Client: My target is an HTH cro/C1-type domain-containing protein from Oscillospiraceae. The site spans helices and their adjoining loops, and my binder is a nanobody.

Target: MKKEIRIPAYKRIWCKIRYYQQLNDITNETLAKYLNISVRTLSTYDKDAKNLTLGSIDGFLYNTGLSLEQLNTL

Starting nanobody: QVQLVESGGGLVQAGGSLRLACIASGRTFIINGMAWFRQAPGKEREFVAAIKLRKGSTYYGESVKGRFTISRDNAKNTVYLQMNRLKPEDTAVYFCAAAKIVKTLRLPEERADFWGQGTQVTVSS

Predicted starting complex, target first:
Amino acid sequence: MKKEIRIPAYKRIWCKIRYYQQLNDITNETLAKYLNISVRTLSTYDKDAKNLTLGSIDGFLYNTGLSLEQLNTL
Amino acid sequence: QVQLVESGGGLVQAGGSLRLACIASGRTFIINGMAWFRQAPGKEREFVAAIKLRKGSTYYGESVKGRFTISRDNAKNTVYLQMNRLKPEDTAVYFCAAAKIVKTLRLPEERADFWGQGTQVTVSS
């Protein structure tokens, strides 16, 4: 039997943002700038990303040139 | 968005060298990898070399490894292809490509988001 684990939407999106960062050699300082948050907040979101805002996600998409769909399908 | 312009192509004798350049303009901050491809008449487009723009990691097609060198100058938004010990088999149109996402060091053609117009390289014997 396959085991299904539900992942909250905000955690799924945060993991994609971190994966993009790893793929493209982006520093924490630059990632934080894209998201308009502090570097410390990155660590907070690694533990729990429930407060990741749509505004931060929009900033990330603008600075990377990705659509939301492109991010979601990484 | 991002425009790519190649230069440096031409006619050269076998054993000679050429240096291609690809200049990116527009929203260049969104690209993370650039690559060279080539296409000879009647053939499929072939991967030549790729570079990750932030760290400078490179990858080469087997047929050019040891003879060609890809490099970047991020201040000029330019990627170069130094082609040494050229052979008639290297004759092709060379295309510059760029990608917003680099999942592998070899940049697959279908992952390229932006393309240049191409520059002709002809190697005579």
């Amino acid at each position: 039997m396959k085991k299904e684990i539900r992942i909250p939407a905000y955690k799924r999106i945060w993991c994609k943002i971190r994966y993009y960062q790893q793929l493209n050699d982006i520093t924490n300082e630059t990632l934080a700038k894209y998201l308009n948050i502090s570097v410390r907040t990155l660590s907070t979101y690694d533990k729990d990303a429930k407060n990741l805002t749509l505004g931060s996600i929009d900033g990330f998409l603008y600075n990377t040139g990705l659509s939301l769909e492109q991010l979601n399908t990484l | 968005q991002v425009q790519l312009v190649e230069s440096g192509g031409g006619l050269v004798q076998a054993g000679g060298s050429l240096r291609l350049a690809c200049i990116a303009s527009g929203r260049t901050f969104i690209i993370n990898g650039m690559a060279w491809f080539r296409q000879a008449p009647g053939k499929e487009r072939e991967f030549v070399a790729a570079i990750k723009l932030r760290k400078g990691s490179t990858y080469y097609g087997e047929s050019v490894k040891g003879r060609f060198t890809i490099s970047r100058d991020n201040a000029k938004n330019t990627v170069y292809l130094q082609m040494n010990r050229l052979k008639p088999e290297d004759t092709a149109v060379y295309f510059c490509a760029a990608a917003k996402i680099v999942k592998t060091l070899r940049l697959p053609e279908e992952r390229a988001d932006f393309w240049g117009q191409g520059t002709q390289v002809t190697v005579s014997s």

Consultant: The structures and binding outcomes here, however plausible, are computed rather than measured. Numbering runs sequentially along each chain, with no antibody scheme. Initially, CDR1 lies along target Tyr62 to Gly65, CDR2 sits around target Asp25, and CDR3 covers target Tyr20, Leu66 and Leu74. Each round is compared with the incumbent, the best design so far.

Client: Round 1 is I30K, in CDR1, where isoleucine rests against target Thr64 and Gly65. Is that a gain or a loss for binding?

Consultant: A large predicted loss. No reliable pose emerges; perhaps this close contact cannot accommodate a charge.

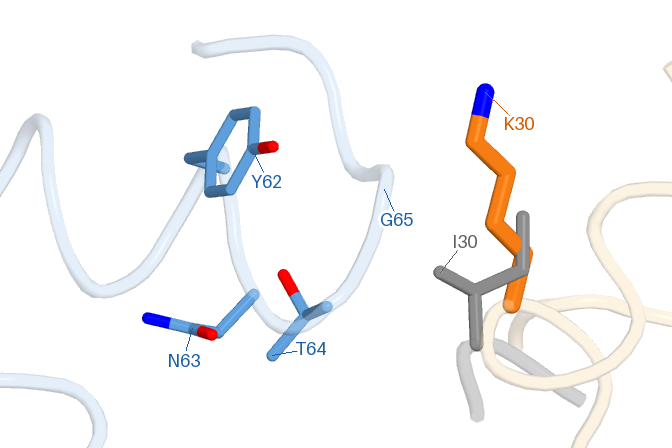
I30K near target Thr64 and Gly65, with the old side chain gray, the new one orange and target residues blue. These views use one predicted model apiece and draw its polar contacts as dashes; the text follows the consensus of the predictions, so the two can differ.

Client: Round 2, R27V, replaces a CDR1 arginine that hydrogen-bonds to target Tyr62's backbone. Is it worth synthesizing for tighter binding?

Consultant: No, it is expected to bind worse. Its placement is uncertain, but valine's side chain cannot donate that bond, which may explain the loss.

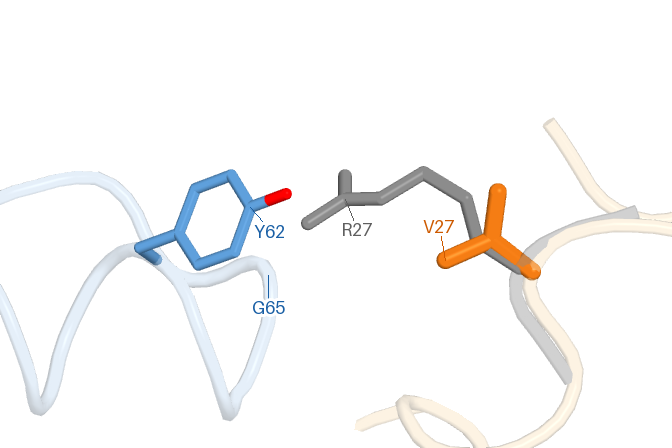
R27V near target Tyr62 and Gly65.

Client: Round 3 is F29T, removing a CDR1 ring that lies against target Asn63. Would it mature affinity?

Consultant: Yes, predicted affinity improves, and this becomes the incumbent. Thr29 only grazes target Tyr34, and binder Asn32 loses its hydrogen bond to target Asn24, so the contacts don't explain the gain.

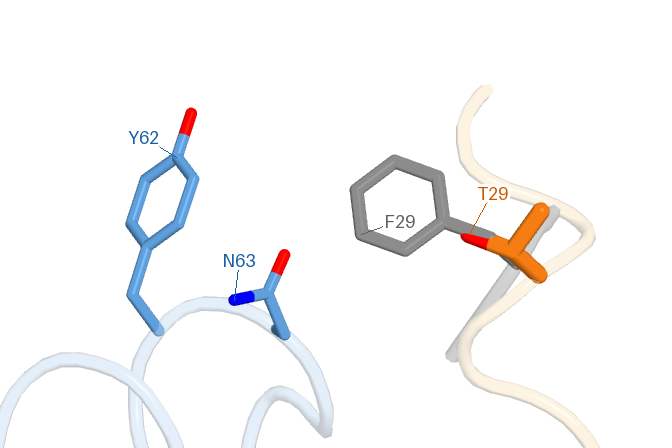
F29T near target Tyr62 and Asn63.

Client: Round 4 combines K100Y, I101H and V102H in CDR3. Lys100 hydrogen-bonds to target Gly65 and Gln70, Ile101 contacts target Tyr20, Leu66 and Leu74, and Val102's backbone bonds to target Asn24. Gain or loss?

Consultant: A heavy computed loss, with no dependable pose. Polar histidine may suit the hydrophobic patch poorly, but no single substitution can be blamed.

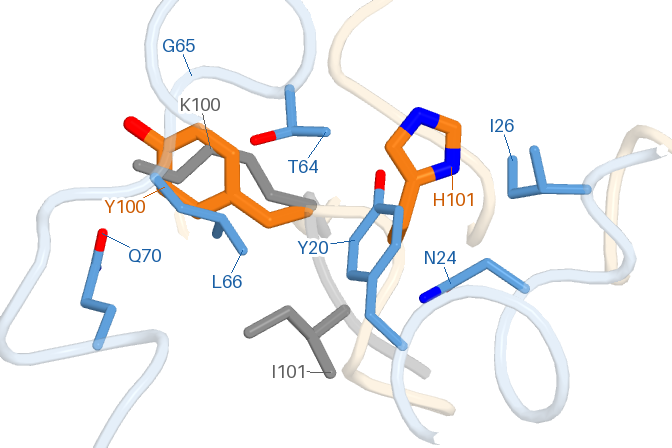
I101H and K100Y overlaid on the earlier pose, near target Tyr20, Leu66 and Gln70.

Client: Round 5 brings N32V, K100R and K103S. Besides changing Lys100, it replaces CDR1's Asn32, which bonds to target Tyr20 and touches Asn24, and CDR3's Lys103, which meets target Leu74. Worth making?

Consultant: No, predicted binding is far worse, and the complex is unresolved. Losing asparagine's hydrogen bond is one possible cause among several.

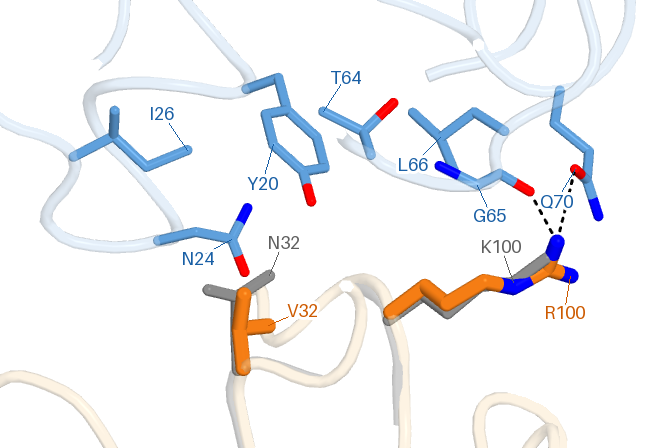
K100R and N32V near target Tyr20, Asn24 and Gln70.

Client: Round 6 joins R54T with K100R and I101L at those CDR3 contacts. Arg54, in CDR2, lies against target Asp25 and Ile26 and bonds to Tyr34. Does affinity mature?

Consultant: No, modelled affinity erodes sharply, leaving no trustworthy pose. Threonine may lack arginine's reach, though the substitutions' effects cannot be separated.

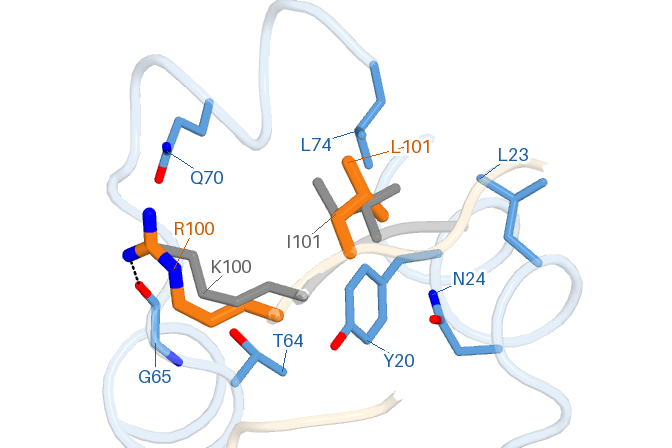
K100R and I101L near target Tyr20, Gln70 and Leu74.

Client: Round 7 is R27K, again replacing the arginine bonded to target Tyr62's backbone. Gain or loss, in your view?

Consultant: A predicted wash, so arginine stays. Lysine makes the same bond, suggesting that either long, positive donor serves where valine does not.

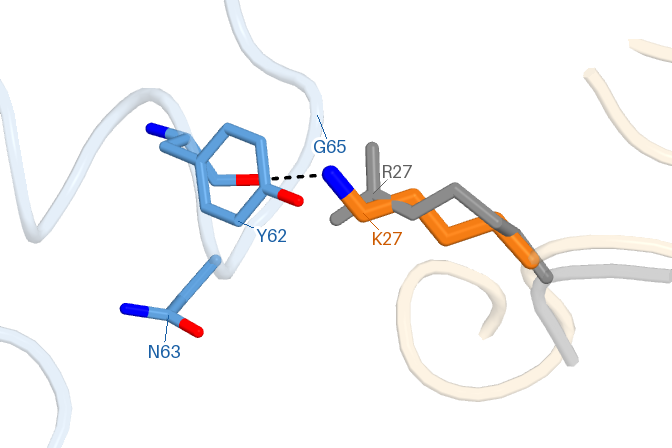
R27K near target Tyr62, Asn63 and Gly65.

Client: Round 8 is V102P, where the binder's backbone bonds to target Asn24. Is it worth synthesizing?

Consultant: No, it is expected to bind far worse. Proline only brushes Asn24, and binder Lys52 loses both its bond to target Leu23's backbone and its salt bridge with Asp25. Proline has no amide hydrogen and restricts the backbone, and either feature could unsettle this region.

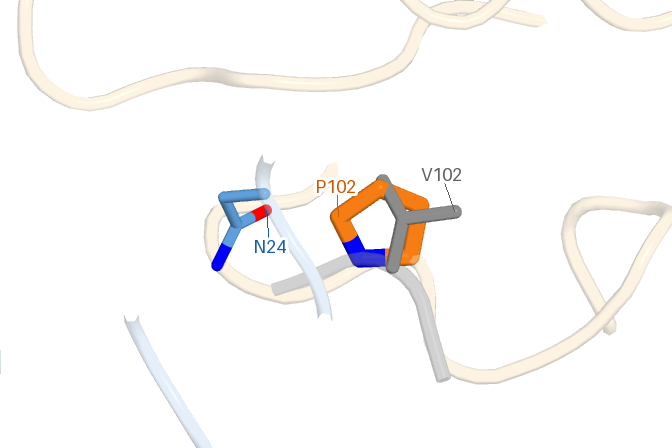
V102P beside target Asn24.

Client: Round 9, K103R, replaces the lysine resting on target Leu74. Is that affinity-maturing?

Consultant: No, computed affinity stays flat, and the incumbent stands. Arginine touches the same leucine, apparently adding nothing useful.

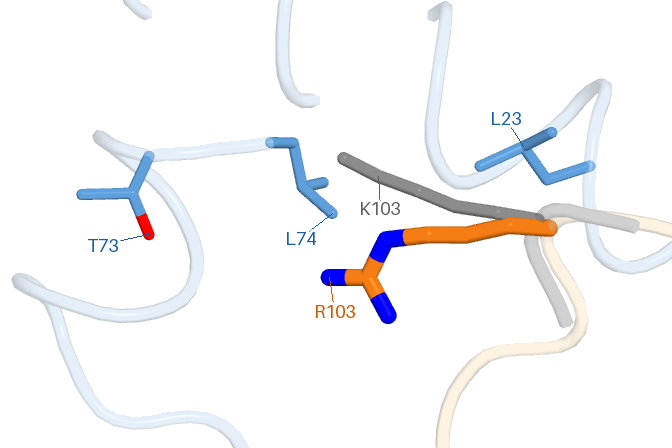
K103R near target Leu23, Thr73 and Leu74.

Client: Round 10 tries K103Y at that same contact with target Leu74. Gain or loss?

Consultant: A predicted gain, carried forward with F29T. Tyr103 touches both target Leu23 and Leu74. Its broad ring probably covers these hydrophobic side chains better than flexible, charged lysine or arginine can.

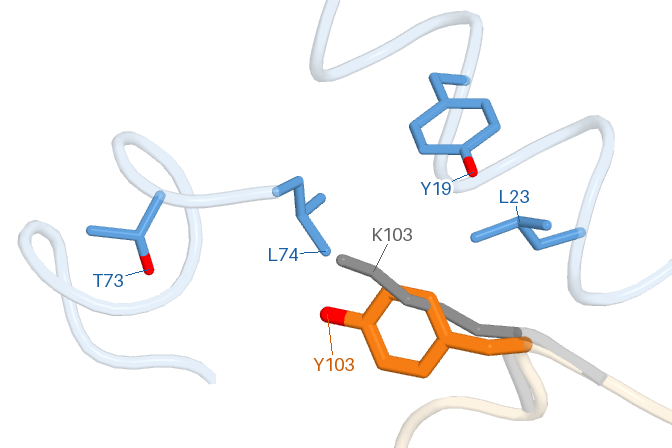
K103Y near target Tyr19, Leu23 and Leu74.

Client: Round 11 combines R27K, I101V and T104S. Arg27 bonds to target Tyr62, Ile101 touches target Tyr20, Leu66 and Leu74, and CDR3's Thr104 has no lasting contact. Worth making?

Consultant: Yes, tighter binding is predicted, and all three enter the incumbent. Lys27 keeps the backbone bond and also leans against Tyr62. Val101 keeps Tyr20 and Leu74 but leaves Leu66, while Ser104 makes no stable contact. The smaller valine may fit better, though this round alone cannot assign credit.

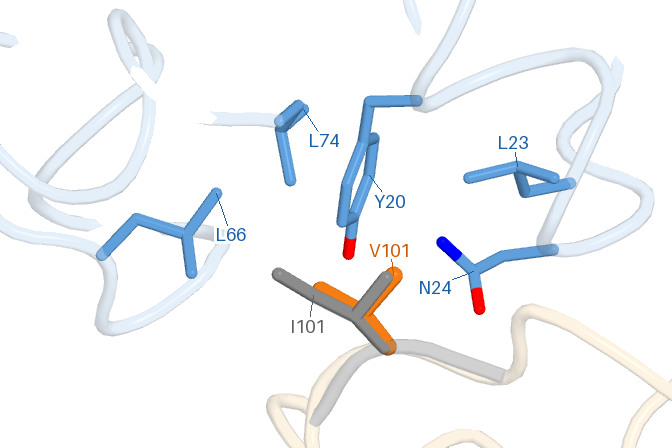
I101V near target Tyr20, Leu66 and Leu74.

Client: Round 12 is V102M, at the backbone bond to target Asn24. Would affinity mature?

Consultant: No, modelled affinity is level, so valine stays. Methionine preserves the bond, which plausibly leaves some freedom in the side chain.

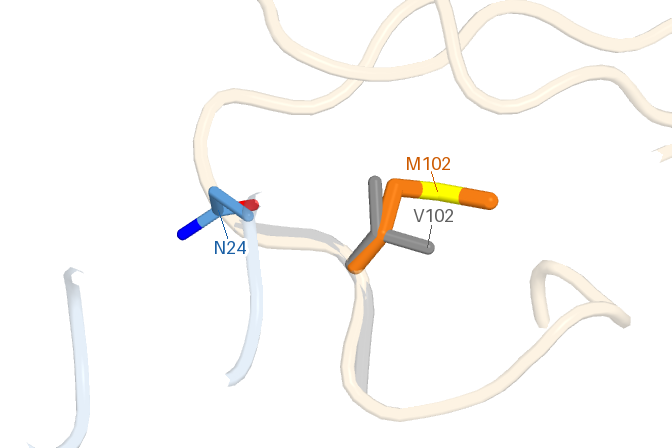
V102M beside target Asn24.

Client: Round 13, I30L, changes the isoleucine against target Thr64 and Gly65. Is it a gain or a loss?

Consultant: A computed loss. Leu30 retains only Thr64, and binder Lys100 loses its bond to target Gln70. The two isomers are similarly hydrophobic, so the position of the branch probably matters.

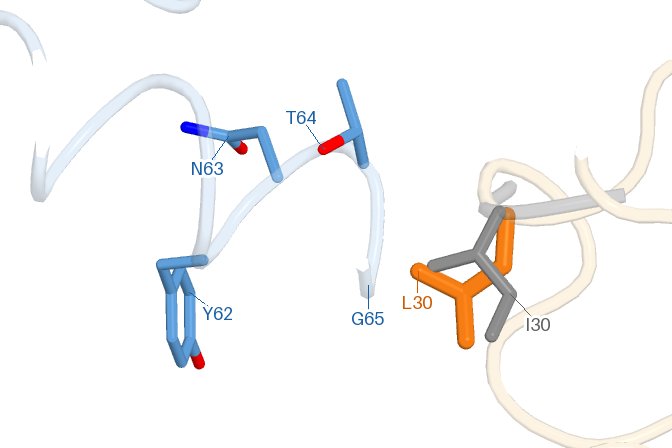
I30L near target Thr64 and Gly65.

Client: Round 14 has I31V, G33L and K100R. Neither CDR1 residue steadily touches the target; Lys100 bonds to target Gly65 and Gln70 and lies against Gly65 and Leu66. Worth synthesizing?

Consultant: Probably not; predicted binding is about the same, and none is kept. Arg100 retains both bonds without the packing, while Val31 and Leu33 still lack steady contacts. Binder Lys55 gains a salt bridge with target Asp25 as binder Lys52 loses its bond to target Leu23, so the effects may cancel.

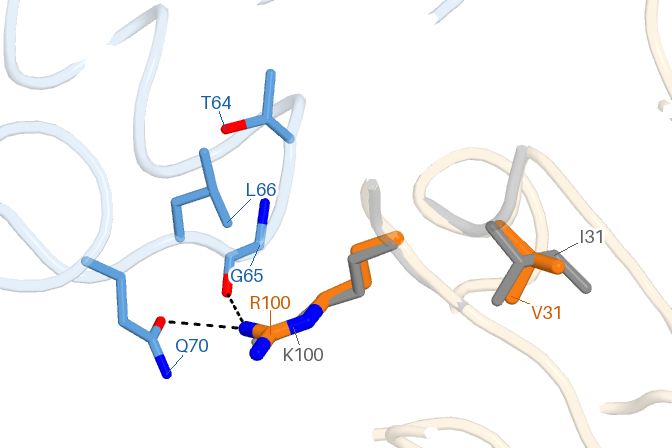
K100R and I31V with target Gly65, Leu66 and Gln70.

Client: Round 15, V102A, trims the residue whose backbone bonds to target Asn24. Is that affinity-maturing?

Consultant: No, expected affinity erodes. The bond survives, but binder Lys52 loses its salt bridge with target Asp25. Since methionine is tolerated, some bulk here may support the neighbouring interface.

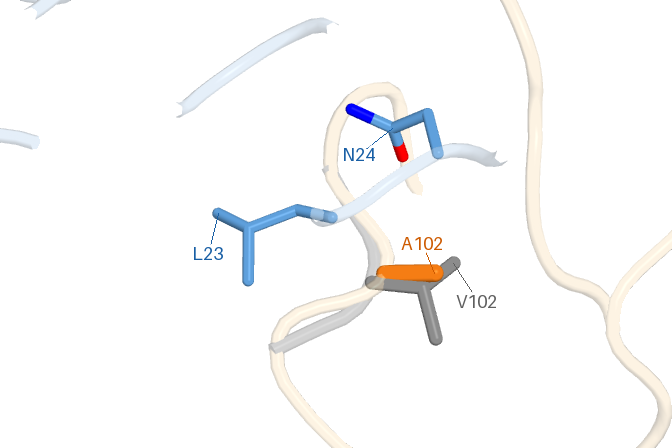
V102A near target Leu23 and Asn24.

Client: Round 16 is K100N, replacing the lysine that engages target Gly65, Leu66 and Gln70. Gain or loss?

Consultant: Neither, by the predictions, so lysine stays. Asn100 touches and hydrogen-bonds to target Tyr20, bonds to target Thr64's backbone, and uses its own backbone to bond to target Asn24. One polar network apparently compensates for another.

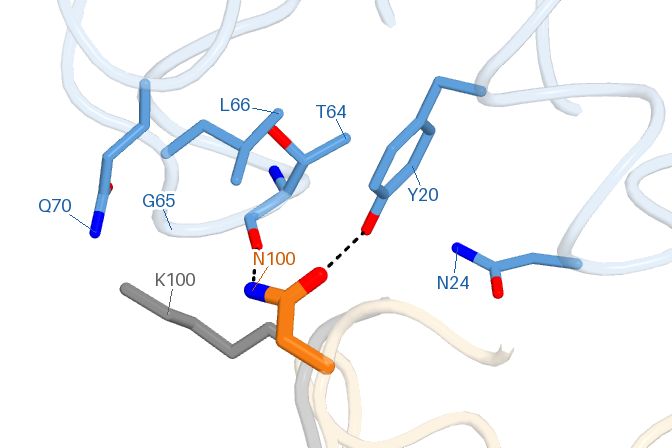
K100N near target Tyr20, Asn24, Thr64 and Gln70.

Client: Round 17 combines I31V, K100R and V102A. Ile31 has no steady partner, Lys100 bonds to target Gly65 and Gln70, and Val102 to target Asn24. Is it worth making?

Consultant: No, weaker binding is predicted. Those bonds persist, and binder Val101 gains contact with target Leu23, but binder Lys52 again loses its salt bridge. That echoes V102A alone, making alanine the likeliest cause.

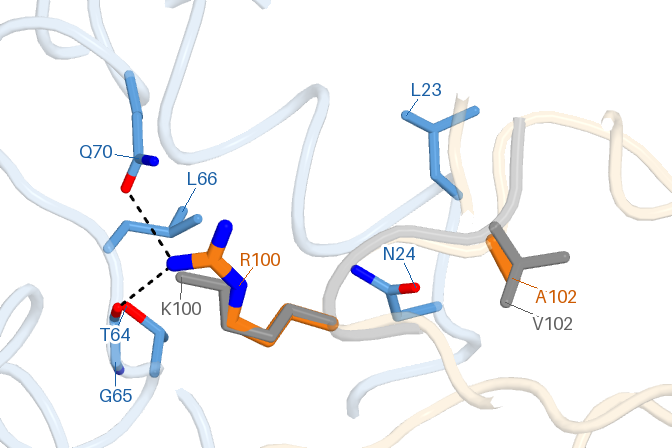
K100R and V102A near target Asn24, Gly65 and Gln70.

Client: Round 18, V101I, restores isoleucine where valine touches target Tyr20 and Leu74. Does it mature affinity?

Consultant: No, computed affinity falls, although isoleucine keeps both contacts and regains target Leu66. This isolates valine's advantage in the incumbent and suggests it contributes in round 11. The contacts don't explain the preference; crowding by the extra carbon is one possibility.

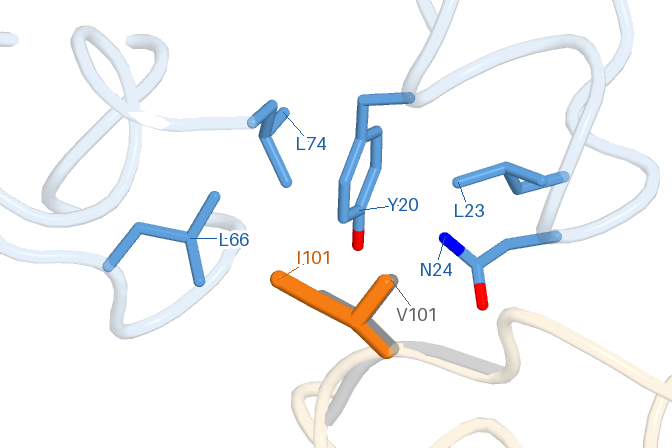
V101I near target Tyr20, Leu66 and Leu74.

Client: Round 19 brings R54V, K55D and K100M. Arg54 meets target Asp25, Ile26 and Tyr34, CDR2's Lys55 touches target Asp25, and Lys100 bonds to target Gly65 and Gln70. Gain or loss?

Consultant: A large predicted loss, with no convincing placement. Asp55 could repel target Asp25, and valine and methionine lack side-chain donors, but their separate effects are unknown.

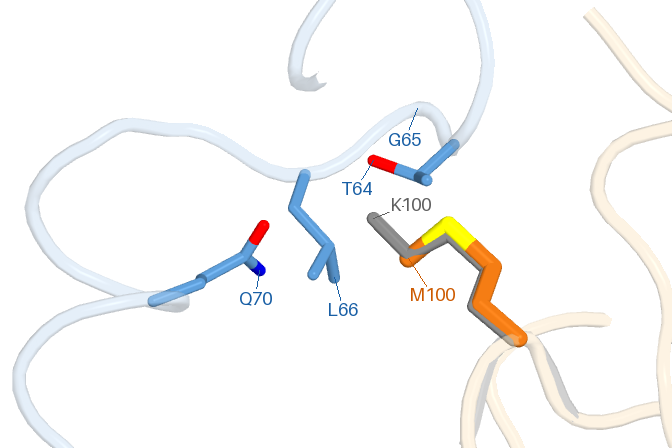
K100M overlaid on the earlier pose, near target Gly65, Leu66 and Gln70.

Client: Which design comes out best overall?

Consultant: The round 11 design, carrying R27K, F29T, I101V, K103Y and T104S. It is predicted to bind far better than the start, with a confidently modelled interface.

Final nanobody: QVQLVESGGGLVQAGGSLRLACIASGKTTIINGMAWFRQAPGKEREFVAAIKLRKGSTYYGESVKGRFTISRDNAKNTVYLQMNRLKPEDTAVYFCAAAKVVYSLRLPEERADFWGQGTQVTVSS

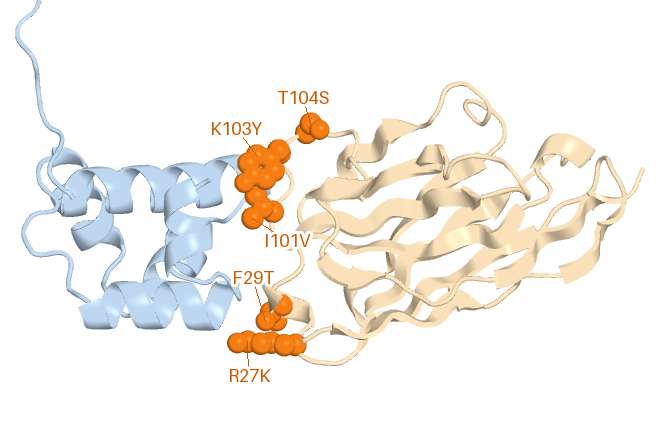
The final complex, with the target pale blue, the binder pale orange and side chains that differ from the start as orange spheres.

Client: What does this target want from a binder?

Consultant: In CDR3, the predictions favor compact valine at 101 against target Tyr20 and Leu74, and tyrosine's ring at 103 across target Leu23 and Leu74. Binder position 102 does best with a backbone free to bond to target Asn24 and some bulk, as in valine or methionine. Position 100 accepts hydrogen-bonding side chains such as lysine or asparagine.

In CDR1, they favor a long positive donor at 27 for target Tyr62's backbone, threonine over phenylalanine at 29, and isoleucine at 30 against target Thr64 and Gly65. The best design also retains Asn32 beside target Tyr20, and positive Lys52, Arg54 and Lys55 around target Asp25, though none of these is varied alone.

The predictions argue against valine at binder position 27, lysine or leucine at 30, and proline or alanine at 102. They also counsel caution with combined substitutions that strip away polar contacts or put an acid beside target Asp25.